# Side-chain changes in a minibinder against a methyltransferase domain-containing protein

The surface covered by the binder consists of an exposed β-strand, its neighbouring strands and the helices on either side, with hydrophobic side chains set among charged ones. It belongs to a methyltransferase domain-containing protein from Streptomycetaceae, and the binder is an 80-residue miniprotein. All structures and effects on binding described here are computed predictions, not laboratory measurements.

Target sequence: MTAEAQSAPAPSRPPRILTPPGVYAPQGDTQILVQALNGETIGPTTGVLDLGTGSGALAVQAARMGARVTAVDISWRAVWAARLNARLSRHHVTVRRGDLTSALQGHSYDIIVSNPPYVPCPSVGLPRRGKARSWDAGPDGRALVDRICDAAPAALRPGGVLLLVQSALSGTEATLERLAGIGLHPVVVDRARIPFGPVLRSRTAWLRRRGLVGEESWEELVVIRAEKF

Starting binder: GRRVLRTERYEIVAEYDPEKRYTRVEIFRLDEKGERVNPEQPVALALVKKPEDVEIVIRKDLLYLARFNGEPYDGDIKEV

Binder strand 4 pairs its L45 backbone with target V188, while binder K20, Y22 and R24 face the acidic target residues E173 and E177. The binder's helix lies across the target's strands. Each step modifies the template, meaning the best design so far. Residues are the binder's unless assigned to the target.

## 1. K49P, I56R and Y64F

Think of K49P, I56R and Y64F as a large upgrade to predicted binding. The pose shifts, and F64, lacking tyrosine's hydroxyl, reaches target G39, E40 and V189 as well as R225. R56 gains target F229, and P49 retains target A180. D53 and V57 now meet target H185, while V54 and R67 leave target F229. The helix may be better seated, although no single change can be credited. All three enter the template.

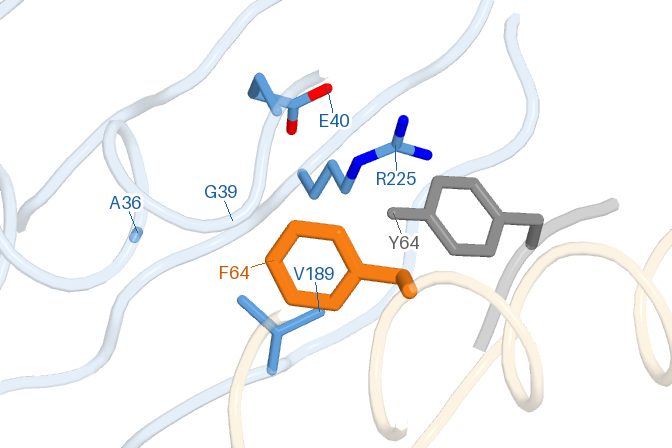
Y64F near target A36, G39, E40, V189 and R225 (blue), with the old side chain (gray) overlaid on the pose of the new (orange). The close-ups each come from a single predicted structure, whose polar contacts are dashed; the text goes by what most predictions agree on, which may be fewer bonds.

## 2. K20I, L47K and F64M

With K20I, L47K and F64M, predicted binding worsens. I20 loses the salt bridge to target E177. In a shifted pose, K47 forms one instead but gives up target L176 and a backbone hydrogen bond to target P186. M64 retains only target R225, and the L45 backbone pairing disappears. The new charge pair apparently cannot repay these losses, and the template stands.

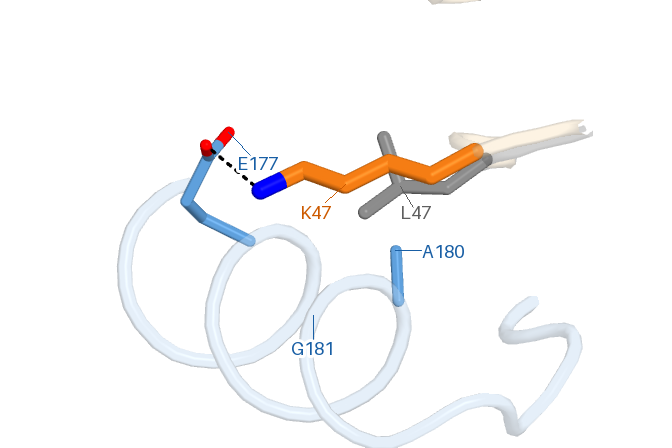
L47K near target E177, A180 and G181, with the old binder overlaid on the new pose.

## 3. L45Y, F64L and R67K

For L45Y, F64L and R67K, modelled binding is much lower. Y45 keeps its backbone bond to target V188 but no longer nestles against it. The smaller L64 loses target G39 and E40, and K67 keeps only its hydrogen bond to that glycine. Poorer packing at any of these sites could be responsible.

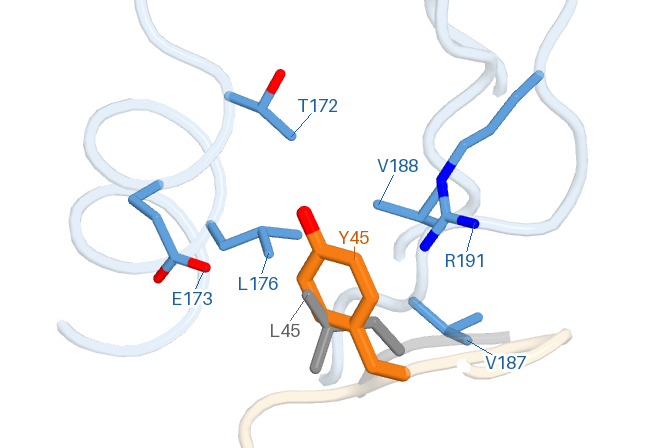
L45Y near target E173, L176, V188 and R191.

## 4. L47G

Think of L47G as a large downgrade to predicted binding. Leucine rests against target L176 and E177, whereas the glycine variant cannot be placed reliably. Removing the side chain probably costs hydrophobic burial and may also loosen strand 4.

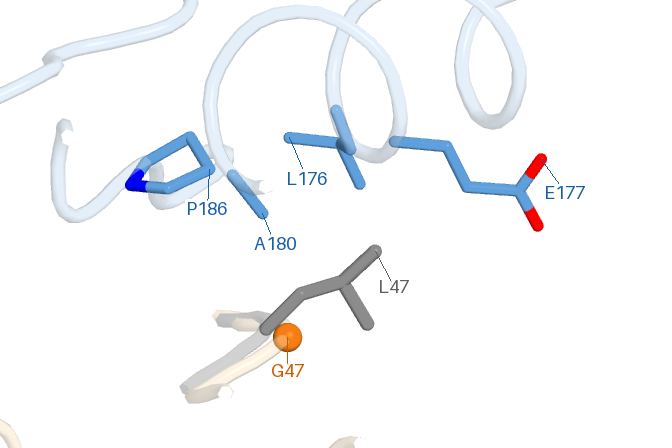
L47G overlaid on the earlier pose, near target L176, E177, A180 and P186.

## 5. K20N

Here the change is K20N, and computed binding worsens. The lysine in this loop forms a salt bridge with target E177, while asparagine makes no lasting contact. Length and positive charge both seem useful here.

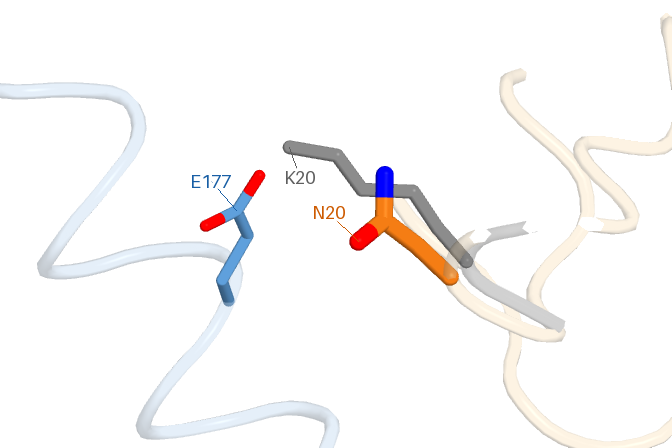
K20N beside target E177.

## 6. K60R, D61G and L63R

For K60R, D61G and L63R, predicted binding is steady. Along the helix, R60 preserves the salt bridge to target E227, G61 loses target V187, and position 63 stays off the interface. The template is retained.

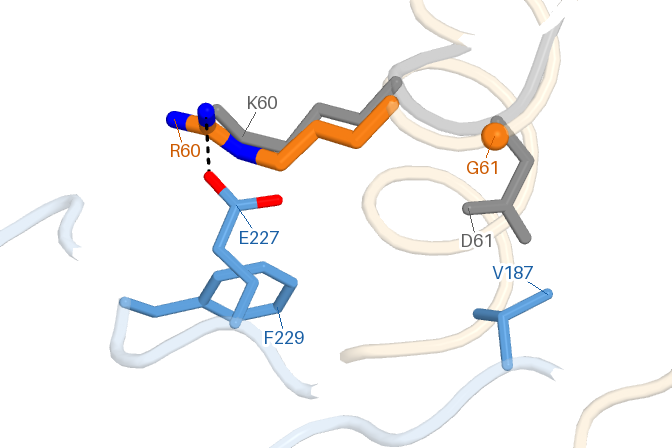
K60R and D61G near target V187, E227 and F229.

## 7. D61T

Think of D61T as an upgrade to modelled binding. Aspartate lies against target V187, which threonine only grazes. D53 now packs against target H185 and F64 against target A36, although R67 loses its hydrogen bond to target G39. Removing a charge from beside a hydrophobic valine may explain the gain. T61 joins the template.

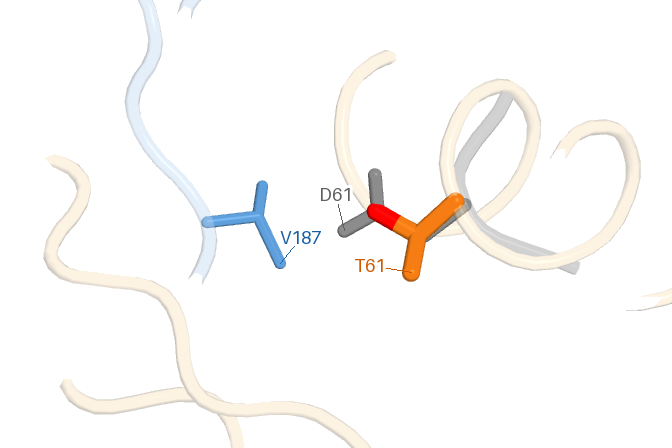
D61T beside target V187.

## 8. A46I, V57T and R67Q

With A46I, V57T and R67Q, predicted binding worsens sharply. The bulkier I46 still meets target V187, the more polar T57 nearly loses target H185 and F229, and Q67 keeps the hydrogen bond to target T41. Crowding at 46 or weaker packing at 57 is plausible, but neither is isolated.

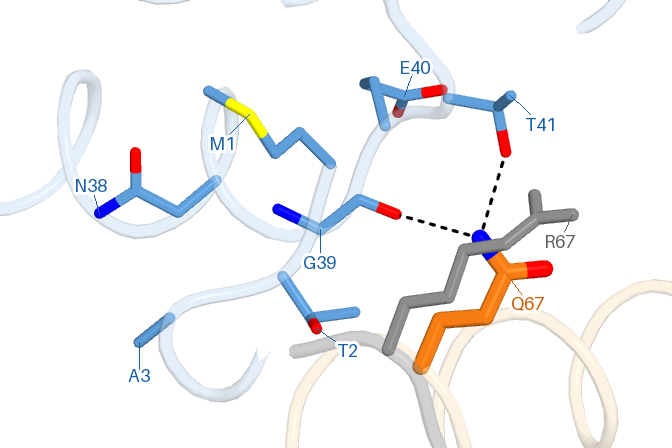
R67Q near target N38, G39, E40 and T41.

## 9. F68K

For F68K, expected binding is essentially unchanged. Phenylalanine covers target Q35, A36 and D190; lysine keeps the glutamine, loses the alanine and forms a salt bridge with the aspartate. Charge pairing seems to offset the lost packing, and F68 stays.

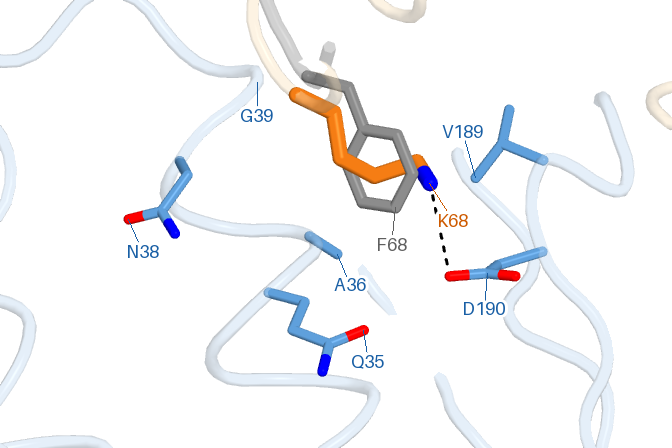
F68K near target Q35, A36 and D190.

## 10. R24N, D53W and F64Y

Think of R24N, D53W and F64Y as neutral for predicted binding. N24 loses the salt bridge to target E173, but K20 picks one up. W53 keeps its packing without the hydrogen bond to target H185, and Y64 bonds to the backbone of target A36. Gains and losses may cancel, and none of the changes is kept.

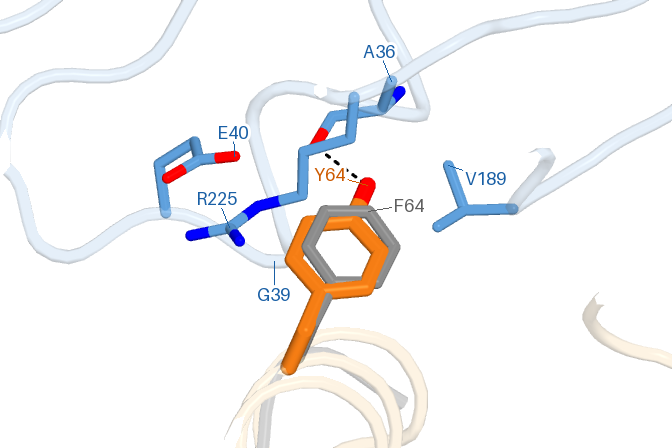
F64Y near target A36, G39, E40, V189 and R225.

## 11. K60R

When K60R is made alone, computed binding holds. Arginine maintains the salt bridge to target E227 and adds contact with target F229, but approaches the positive target R225. Repulsion may cancel the extra packing, and K60 remains.

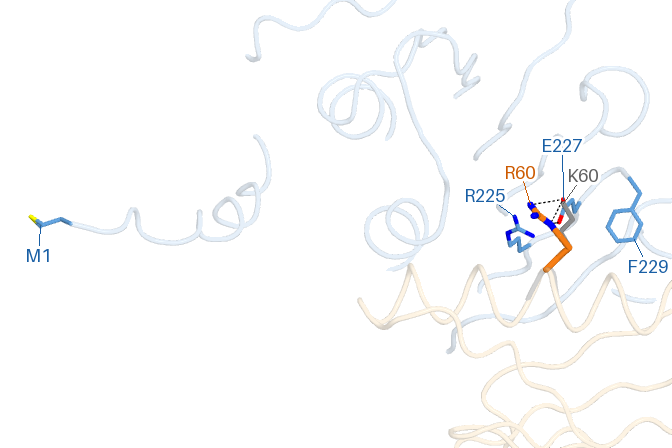
K60R near target R225, E227 and F229.

## 12. Q41N

For Q41N, predicted binding is steady. The shorter amide no longer reaches target R191, suggesting that this loop contact contributes little. The template keeps Q41.

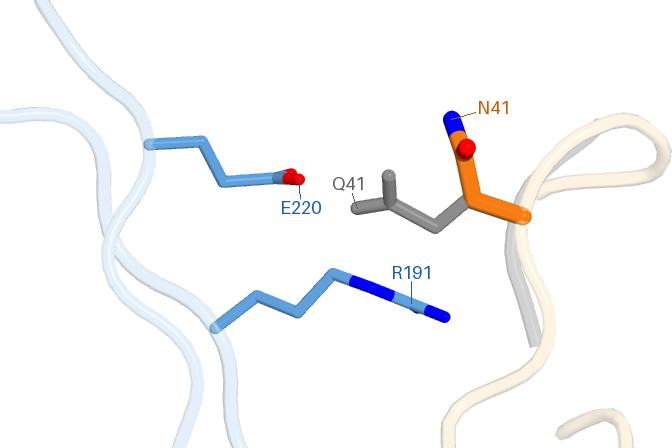
Q41N near target R191 and E220.

## 13. A44V, V57M and Y73M

Think of A44V, V57M and Y73M as a downgrade to modelled binding. V44 sits more firmly on target V187, and the longer M57 exchanges target F229 for that same valine. Loop position 73 remains out of contact. Losing the aromatic partner may matter, although effects on the binder's fold cannot be excluded.

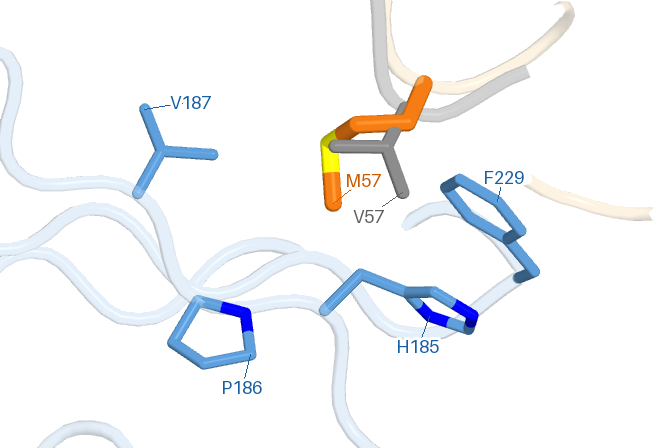
V57M near target H185, P186, V187 and F229.

## 14. F68R

Here the change is F68R, and predicted binding holds. Arginine gives up target A36 but forms a salt bridge with target D190 and a hydrogen bond to the backbone of target V189. As with lysine, the exchange appears even, and the template stands.

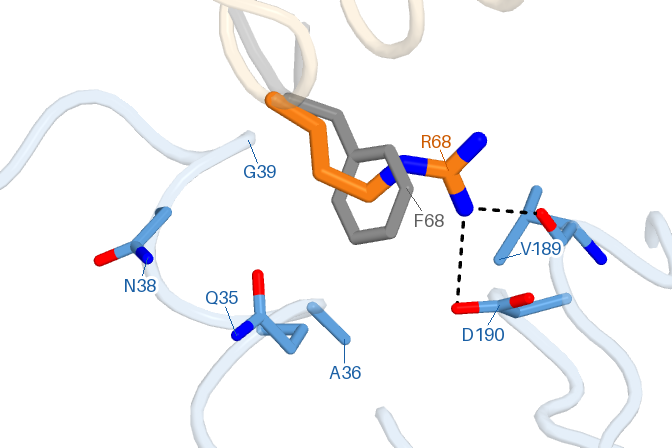
F68R near target Q35, A36, V189 and D190.

## 15. R67P

For R67P, computed binding is steady. Proline stays against target G39 but loses the hydrogen bond to target T41, which therefore seems dispensable. Although proline often disrupts helices, it appears tolerated here. R67 is retained.

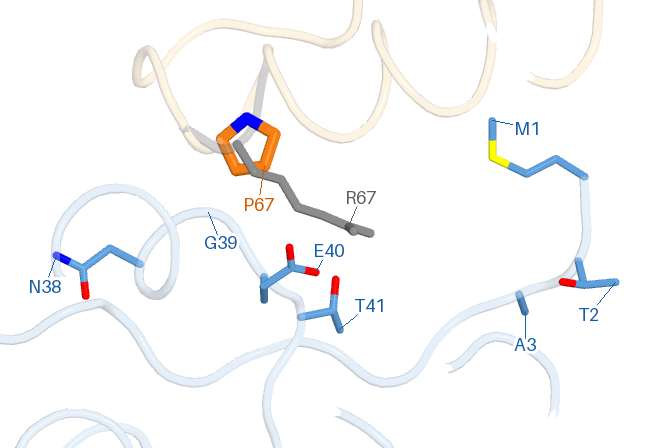
R67P near target N38, G39, E40 and T41.

## 16. P49L, K60R and F64Y

Think of P49L, K60R and F64Y as neutral for predicted binding. L49 keeps target A180, R60 again gains target F229 while nearing target R225, and Y64 bonds to the backbone of target A36. Tyrosine again fits this pose, so hydroxyl removal alone is unlikely to explain step 1. The template is unchanged.

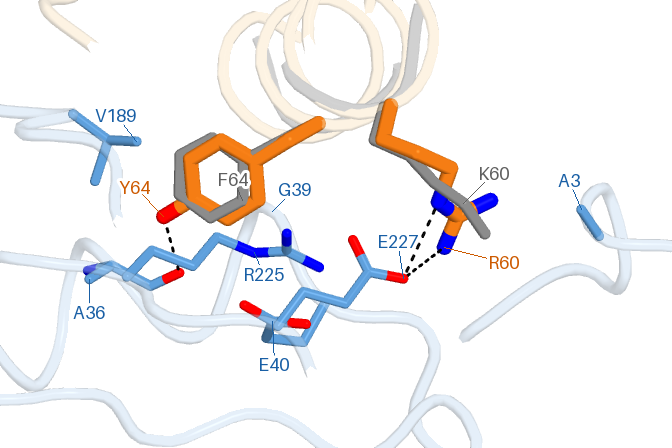
F64Y and K60R near target A36, V189, R225 and E227.

## 17. P49V, V57K and T61V

With P49V, V57K and T61V, modelled binding worsens. V49 retains target A180, and V61 settles against target V187. K57 bonds to the backbone of target H185 but leaves target F229, while D53 loses its hydrogen bond and F64 loses target A36 and G39. A long, charged side chain at 57 may unsettle the helix, though its effect is not separated from the others.

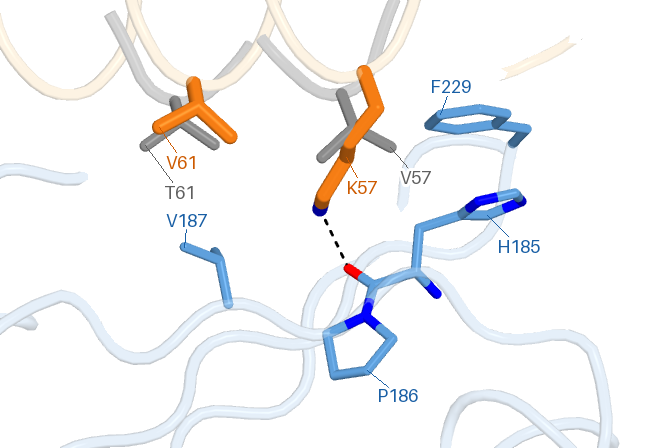
V57K and T61V near target H185, P186, V187 and F229.

## What the predictions favor

The best design carries K49P, I56R, D61T and Y64F, and is predicted to bind far better than the starting binder.

Final binder: GRRVLRTERYEIVAEYDPEKRYTRVEIFRLDEKGERVNPEQPVALALVPKPEDVERVIRKTLLFLARFNGEPYDGDIKEV

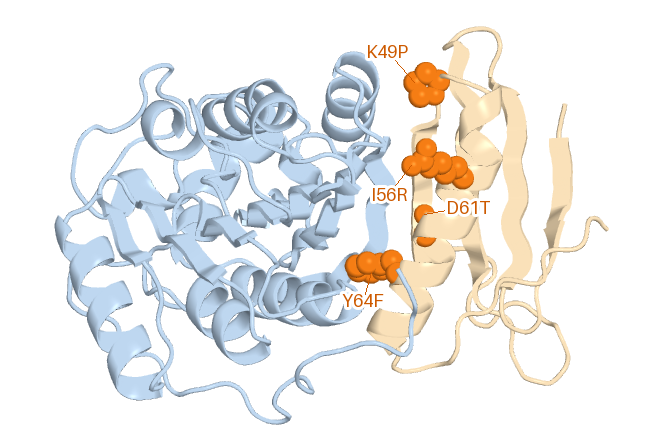
The final complex, with the target pale blue, the binder pale orange and the changed side chains as orange spheres.

The predictions favor a hydrophobic strand, L45, A46 and L47, that pairs with the target's backbone and covers target L176 and V187. L47 has the clearest individual support. Beside the strand, a long cationic residue at 20 suits target E177.

On the helix, they favor phenylalanine or tyrosine at 64, a positive charge at 60 facing target E227, and threonine over aspartate at 61. Valine appears to suit position 57, against target H185 and F229, although its replacements all come with other changes. Positions 41 and 67 show some tolerance, and 68 accepts an aromatic or cationic side chain.

The changes to avoid are stripping the side chain from 47 or the charge from 20 and, less certainly, replacing the ring at 64 with an aliphatic group or making 57 longer or more polar.